A lone tryptophan sits in a loop of the DUF3783 domain-containing protein from Lactonifactor, at a site where helices rich in leucines and charged residues flank a short strand. The binder considered here is a nanobody directed at that site. Every structure and binding outcome below comes from computation rather than experiment.

Target sequence: MNPGCTVLLYNITDPGRKQKIKFICVRLGAKIITVEPAEYLQPVGALAKIPGMEKGAEAYEGPGFSEEMMLLKGFTDGQLNDLLRAFRRERLDKVNLKAVLTDTNREWNSLELYEELKREHEKMSGDPGQA

Starting nanobody: QVQLQESGGGLVQAGGSLRLSCAASGTILLIDTMGWYRQAPGKERELVASITSDGITNYADSVKGRFTISRDNAKNTVYLQMNSLKPEDTAVYYCAVEAFTYTRGIPYRRYWGQGTQVTVSS

Backbone model:
């Protein structure tokens, strides 16, 4: 178990699904942080409690996004694999927008992360036959 | 970046066999699901078969019993053995993988091959 693991959860609204996802994360030893829309302008590294990164006071009041998203801090390759296997074992639909926290993205806010993941998901998954 | 190198397509008579291969390479952190999709002219792309890193397979009903998916995790390669081929199997076959990569904050996403033509003549 890696005590430094953290999962940021976005927009997991069905209570049963949320409970199962949280249970999976707890069994993997991950801390769970639910990100609320008011926090969307804060750096995701601050939301993930990276030492030295602090949240500002600015609250987000825009429309946000509705898609589920997960940001994974401190997972090893084995723990990433265990997360994916656990979703299958529990017969849960995947969370399509997933990323690991990096030195590159920790300074992004949640809106920037969402747009990058949405763009990358659609670009890479959608179009091998367009030519 | 991830590159998918497909091989094994071609022209075959009905009742024949083909074996498709697809090797994934590049800046990959973790590959979970690998699979094959196909698209016939004028039709939507459909899943043919998929296999997870822990060996769980899923097959389209139209190919069950005739096609077998397998993978070699050490080589990041997925195979589709296609037996008892029918003209209805004619399509472009696309390799797909779902993976975490080292690009743009290491998102989890699906990558697609360029496709390989399979043509089954009667």
């Amino acid at each position: 178990m890696n005590p430094g693991c953290t999962v940021l959860l976005y927009n997991i609204t069905d209570p049963g699904r949320k409970q199962k996802i949280k249970f999976i994360c707890v069994r993997l030893g991950a801390k769970i942080i639910t990100v609320e829309p008011a926090e969307y302008l804060q750096p995701v590294g601050a939301l993930a409690k990276i030492p030295g990164m602090e949240k500002g006071a600015e609250a987000y009041e825009g429309p946000g996004f509705s898609e589920e998203m997960m940001l994974l801090k401190g997972f090893t390759d084995g723990q990433l694999n265990d997360l994916l296997r656990a979703f299958r074992r529990e017969r849960l639909d995947k969370v399509n927008l997933k990323a690991v926290l990096t030195d590159t993205n920790r300074e992004w806010n949640s809106l920037e992360l969402y747009e990058e993941l949405k763009r990358e998901h659609e670009k890479m998954s959608g179009d091998p036959g367009q030519a | 970046q991830v590159q998918l190198q497909e091989s094994g397509g071609g022209l075959v008579q009905a009742g024949g066999s083909l074996r498709l291969s697809c090797a994934a390479s590049g800046t990959i952190l973790l590959i979970d699901t690998m699979g094959w999709y196909r698209q016939a002219p004028g039709k939507e792309r459909e899943l043919v078969a998929s296999i997870t890193s822990d060996g769980i397979t899923n097959y389209a009903d139209s190919v069950k019993g005739r096609f077998t998916i397998s993978r070699d995790n050490a080589k990041n390669t997925v195979y589709l053995q296609m037996n008892s081929l029918k003209p209805e199997d004619t399509a472009v076959y696309y390799c797909a993988v779902e993976a975490f990569t080292y690009t743009r904050g290491i998102p989890y996403r699906r990558y697609w091959g360029q496709g390989t033509q399979v043509t089954v003549s009667s």

Residues are numbered sequentially along each chain, without an antibody numbering scheme. Each step makes substitutions in the template, the best nanobody so far.

## Step 1: Across the three loops

L30V, S53M, F100I and I106K arrive together. In CDR1, L30 lies against target L80 and N81, and in CDR2, S53 hydrogen-bonds to that same asparagine. In CDR3, F100 contacts target L72, L80 and V100, while I106 meets target V100 and T102.

Computed binding goes down sharply, and the model finds no reliable pose. Shrinking an aromatic residue and putting charge beside a valine may both contribute. The starting nanobody remains the template.

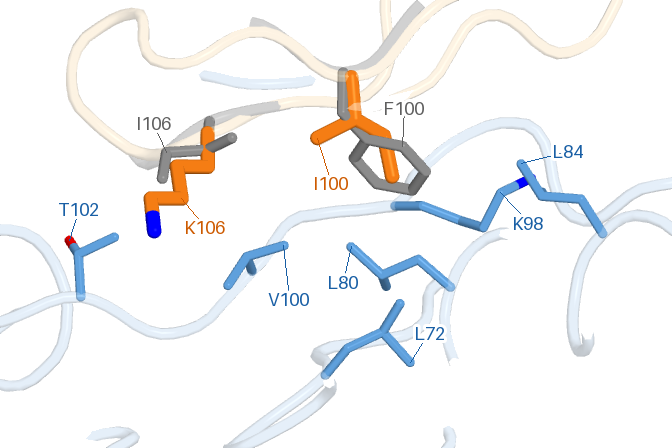
I106K and F100I near target L80, V100 and T102, with old side chains gray, new ones orange and target residues blue. The close-ups each come from a single predicted structure, whose polar contacts are dashed; some don't hold up in repeat predictions, and the text doesn't count them.

## Step 2: Two phenylalanines, a leucine and a lysine

The substitutions are L30F, S53L, P107F and R110K. L30 and S53 both meet target N81, P107 rests on target L117, and R110 sits near the like charge of target K94.

The set is predicted to improve binding and becomes the template. F107 reaches target A99, W108, L113, E116 and L117, and F30 adds target L84. L53 only grazes target N81, while K110 has no lasting contact. The rings probably help by covering more nonpolar surface, though this step cannot divide the credit.

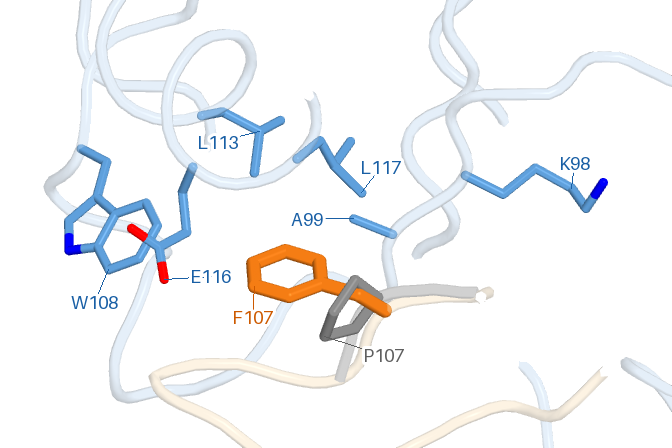
P107F among target A99, W108, L113 and L117.

## Step 3: Methionine at 100

F100M alone replaces the ring lying against target L72, L80 and V100. The nanobody is far less likely to bind, by the model, and has no dependable placement. Methionine is also hydrophobic, so this patch seems to need the shape or rigidity of a ring.

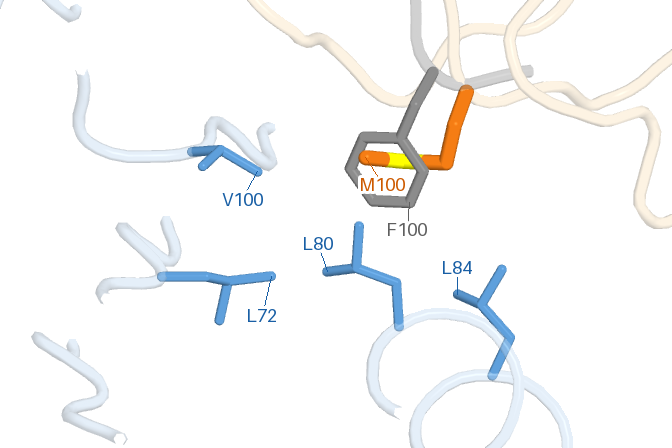
F100M beside target L72, L80 and V100.

## Step 4: Two charges and a hydroxyl

This step combines L29I, D54N, R104G and Y108F. L29 touches target D77, and D54 pairs with target R85. R104 lies on target W108 and bridges to target E116, while Y108 contacts target L84 and K98, bonding to the latter's backbone.

The modelled interface deteriorates badly, leaving no clear pose. Removing salt bridges on both sides of the site is a plausible cause.

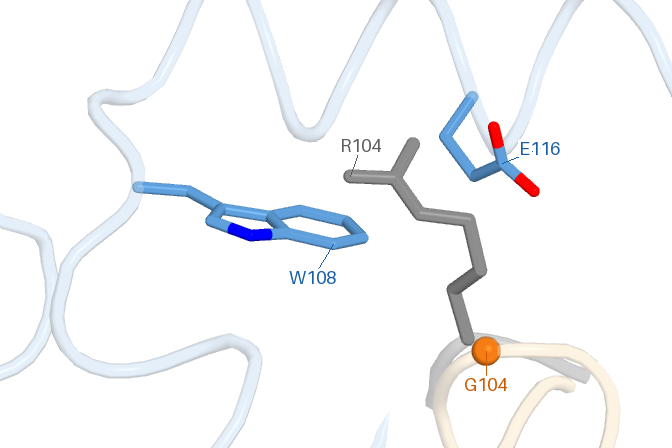
R104G beside target W108 and E116.

## Step 5: Proline at 107

F107P restores the original residue where the ring spans target A99, W108, L113, E116 and L117. This is expected to reduce affinity greatly. Proline only brushes target K98, A99 and L117, and a few contacts shift elsewhere. The isolated reversal shows that F107 matters, probably because it fills space that proline cannot reach.

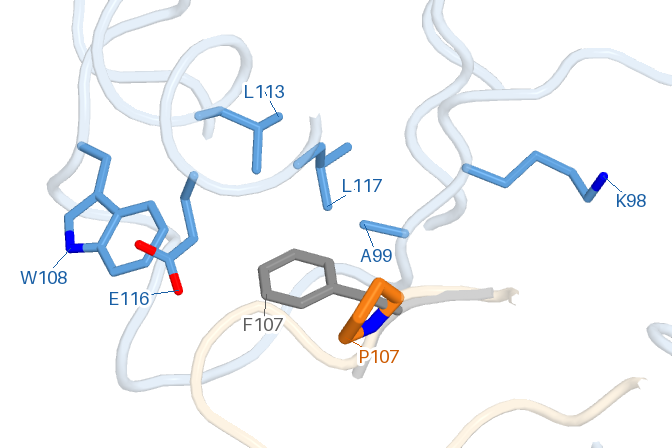
F107P near target A99, W108, L113 and L117.

## Step 6: Redistributing positive charge

L29K, T52Y, F100I and R109N are made together. L29 touches target D77, T52 touches target R88, F100 covers its hydrophobic patch, and R109 forms a salt bridge with target E120.

Computed binding goes down. K29 gains a salt bridge to target D77 and Y52 stays on target R88, but I100 merely skims target L80, and N109 trades target E120 for M124. The thinner packing at 100 may outweigh the new charge pair.

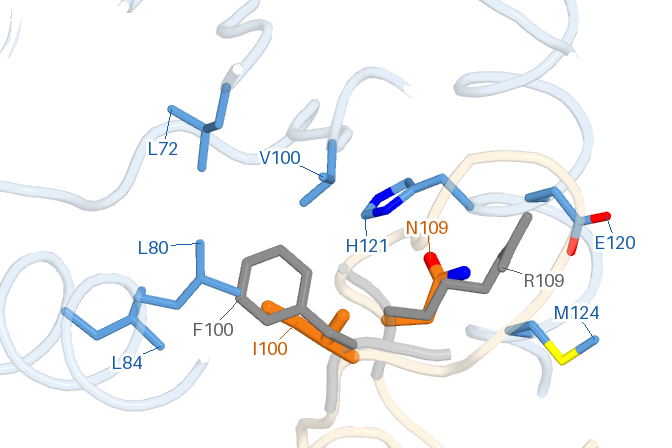
R109N and F100I with target L80, V100, E120 and M124.

## Step 7: Three reversions and a tyrosine

L29Y accompanies L53S, F107P and K110R. L29 meets target D77, L53 grazes target N81, F107 sits beside target W108, and K110 has no stable partner.

The combination is predicted to impair binding severely, and no convincing pose emerges. Given step 5, losing the ring at 107 could be explanation enough.

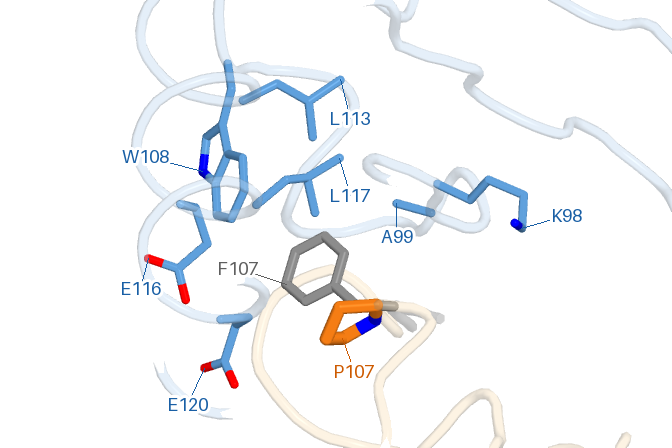
F107P with target W108, L113, L117 and E120.

## Step 8: Histidine at 30

F30H changes the CDR1 ring that covers target L80, N81 and L84. By the model, this variant is less likely to bind. H30 keeps only target N81, and neighbouring L29 loses target D77. A smaller, more polar ring apparently suits the leucines of this helix less well.

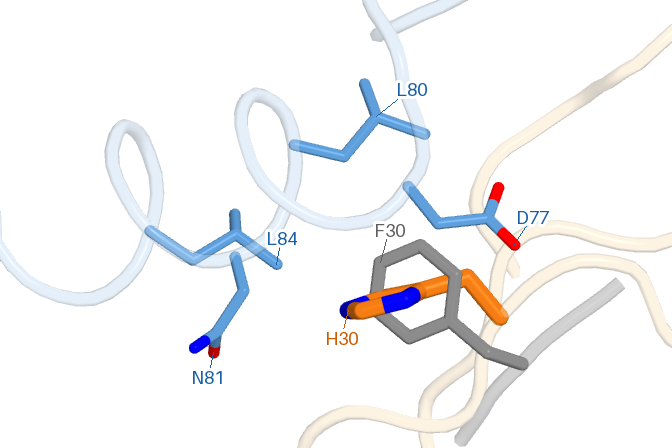
F30H against target L80, N81 and L84.

## Step 9: Along CDR3

Here the substitutions are E98D, F100M, K110V and Y111F. E98 pairs with target K94, F100 contacts target L72, L80 and V100, K110 is largely free, and Y111 rests on target M124.

Computed binding falls steeply, with no trustworthy pose. F100M does this alone, so the result says little about its companions.

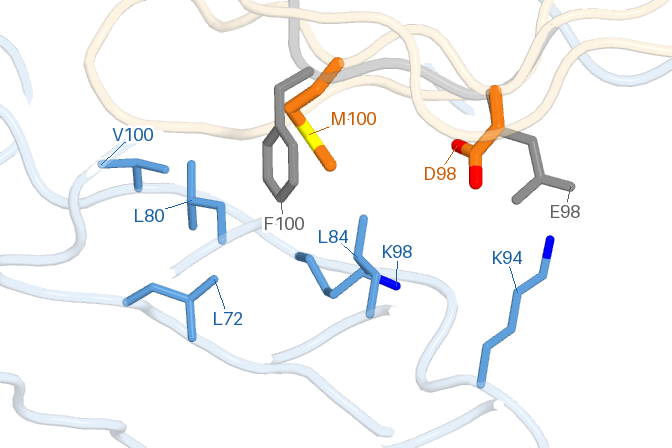
F100M and E98D, laid onto the template's pose, near target L80, K94 and V100.

## Step 10: CDR2 and the middle of CDR3

T52D, D54A, R104S and I106H come as a set. T52 and D54 meet target R88 and R85 respectively, and R104 engages target W108 and E116. I106 contacts target T102 and V100, with a backbone hydrogen bond to the valine.

A large loss of affinity is expected, and the model cannot place the nanobody with confidence. As in step 4, the charges at 54 and 104 vanish together, which suggests that at least one is useful.

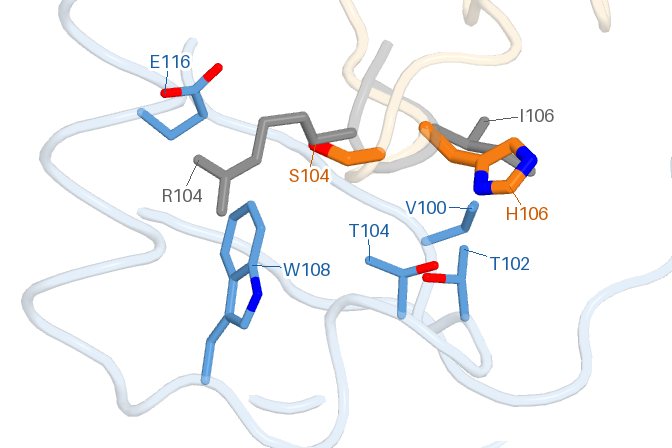
I106H and R104S near target V100, T102, W108 and E116.

## Step 11: Isoleucine at 29

L29I moves the branch point of the side chain touching target D77. Computed binding is essentially unchanged, and the template keeps leucine. I29 makes only glancing contact with the aspartate, so this packing seems minor, and the loss in step 4 probably stems from the other substitutions.

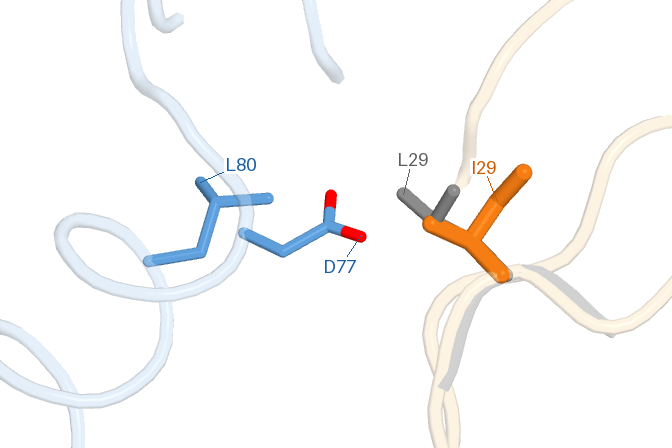
L29I beside target D77 and L80.

## Step 12: Smaller side chains in CDR3

F100L, I106G, R109H and K110Q are combined. F100 and I106 both contact target V100, R109 pairs with target E120, and K110 lacks a regular partner.

The modelled interface deteriorates. L100 retains only target V100, and G106 keeps the backbone bond without the packing. H109 spreads over target L117, E120, H121 and M124, and Q110 brushes that methionine. These gains probably fail to offset the packing lost around the strand.

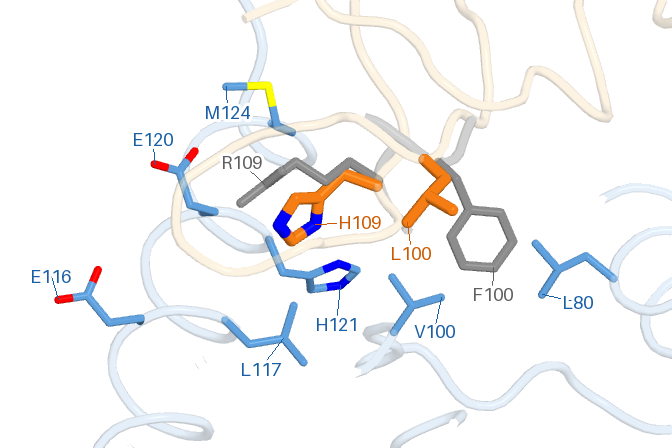
R109H and F100L with target L80, V100, E120 and H121.

## Step 13: Alanine at 32

D32A removes a CDR1 carboxylate that lies on target L84 and pairs with target R88. Predicted binding stays about level, and the template is retained. A32 hardly reaches the leucine, and the pose shifts. The salt bridge appears dispensable, perhaps because the shift compensates.

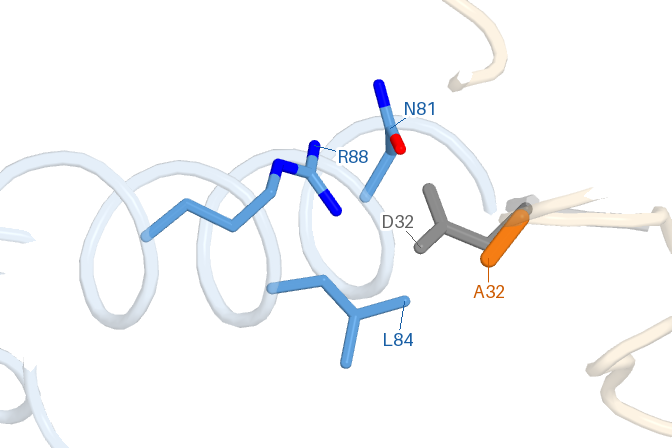
D32A near target L84 and R88.

## Step 14: Leucine at 100

F100L now stands alone, replacing the ring on target L72, L80 and V100. It is predicted to impair binding greatly, with no settled pose. Leucine, like methionine, seems unable to stand in for a flat ring. The contacts do not establish why it fares less badly within step 12.

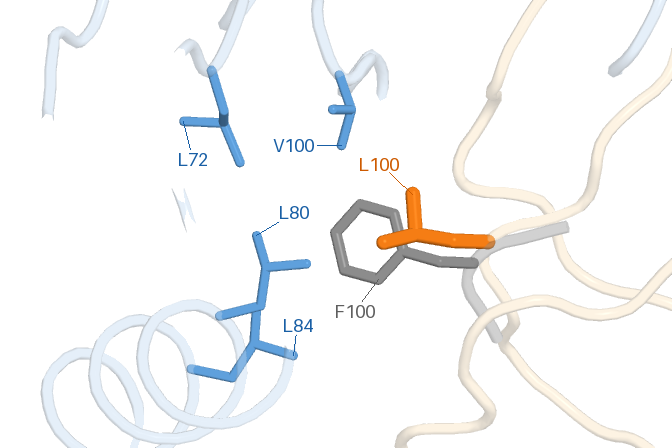
F100L beside target L72, L80 and V100.

## Step 15: Methionines and isoleucines

The set is L29M, T52I, F100I and Y111M. L29, T52 and Y111 touch target D77, R88 and M124 respectively, and F100 covers the patch around target V100.

Binding becomes far less likely, by the model, and the pose is uncertain. Losing F100 is the leading suspect, although isoleucine there is not tested alone.

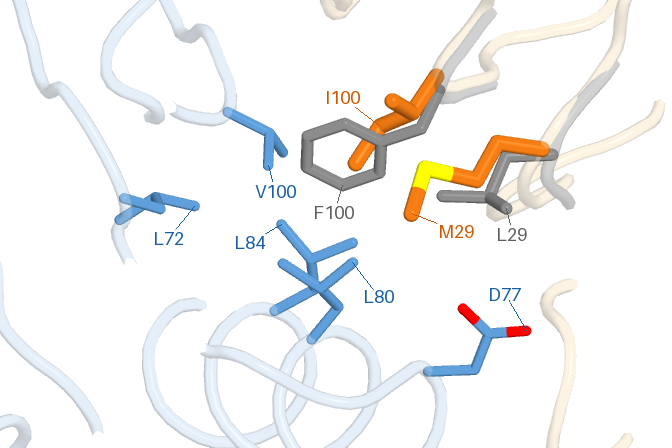
F100I and L29M near target L72, D77, L80 and V100.

## Step 16: Leucine at 109

R109L replaces the CDR3 arginine that lies along target E120 and forms a salt bridge with it. Computed binding goes up substantially, and this variant becomes the template. L109 sits against target E120 and H121. A compact nonpolar side chain may fit this helix face better, while avoiding the cost of stripping water from an arginine.

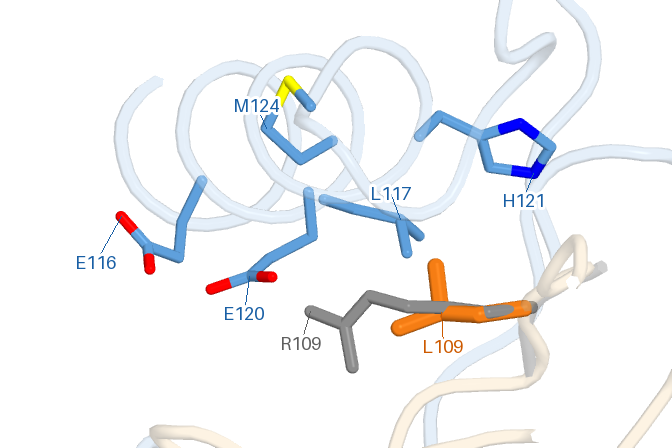
R109L against target E120, H121 and M124.

## Step 17: Positions 33, 54, 56 and 103

T33I, D54E, I56S and T103G enter together. In the new template, T33 grazes target R88, D54 pairs with target R85 and R88, I56 has no persistent contact, and T103 touches target E120.

The set is expected to enhance affinity and is carried forward. E54 keeps the salt bridges, I33 and S56 remain peripheral, G103 loses its contact, and F100 no longer rests on target L72. The longer glutamate might reach the arginines more comfortably, but the contacts do not explain the gain.

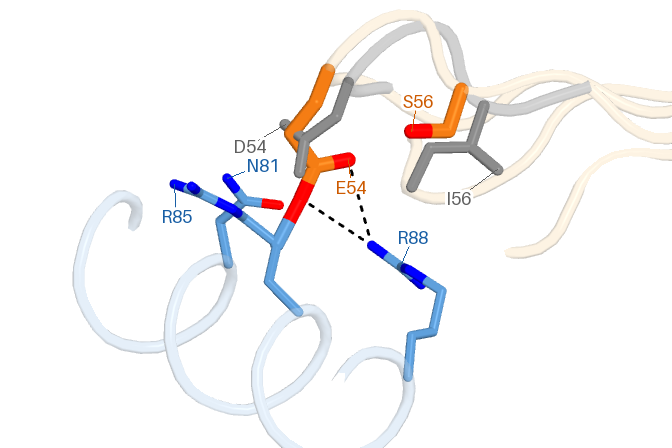
D54E and I56S near target R85 and R88.

## Step 18: Exchanging aromatic residues

F30Y and Y111F come with I33E and K110M. F30 now covers target D77, L80, N81 and L84, and I33 skims target R88. Y111 rests on target M124, which K110 just reaches.

The modelled interface deteriorates markedly, so the template stands. Y30 hydrogen-bonds to target N81 and keeps target L84, but loses target D77 and L80. E33 finds no stable partner, M110 makes only light contact, and F111 stays on target M124. As with histidine, polarity at 30 may be costly, though the other substitutions could share the blame.

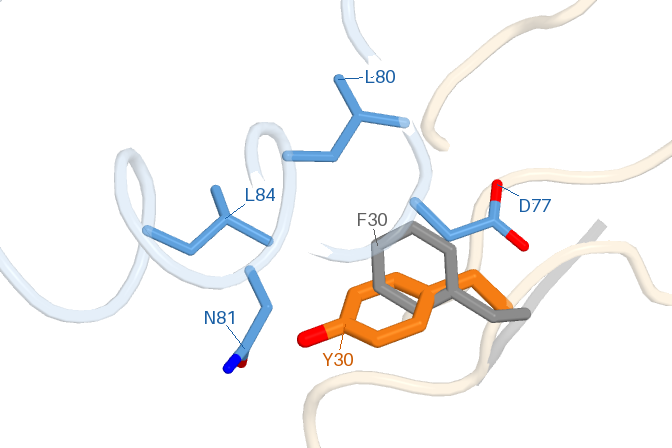
F30Y against target D77, L80, N81 and L84.

## The resulting nanobody

The best design comes from step 17. It carries L30F, T33I, S53L, D54E, I56S, T103G, P107F, R109L and R110K, has a confidently modelled interface, and is predicted to bind far better than the start.

Final sequence: QVQLQESGGGLVQAGGSLRLSCAASGTILFIDIMGWYRQAPGKERELVASITLEGSTNYADSVKGRFTISRDNAKNTVYLQMNSLKPEDTAVYYCAVEAFTYGRGIFYLKYWGQGTQVTVSS

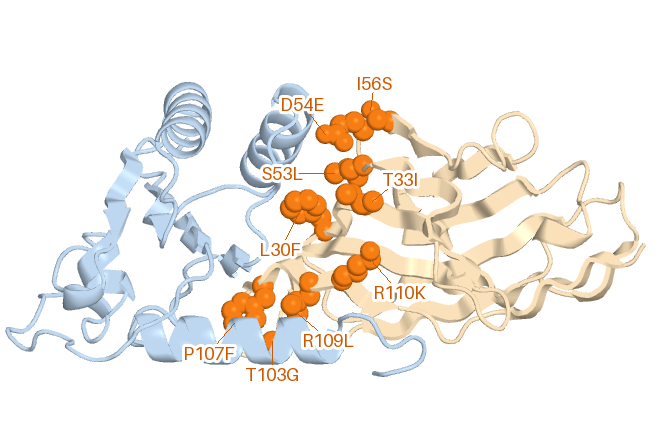
The final complex, with the target pale blue, the nanobody pale orange and side chains that differ from the start as orange spheres.

## What this target wants

The predictions favor phenylalanine at three binder positions: 30 on the target helix bearing L80 and L84, 100 against target L80 and V100, and 107 among target W108, L113 and L117. At binder position 109 they prefer leucine to arginine, despite the nearby target E120.

Around this core, the favored design keeps backbone hydrogen bonds from I106 and Y108 to the target strand. It also pairs an acid at 54 with target R85 and R88, E98 with target K94, and R104 with target E116, although none of these is tested singly. Binder positions 29 and 32 tolerate isoleucine and alanine respectively.

The predictions argue against non-aromatic replacements at 100, proline at 107, polar rings at 30, and sets that strip the charges from both 54 and 104. On this surface, well-fitted nonpolar packing appears a better guide to computed binding than the mere presence of a salt bridge.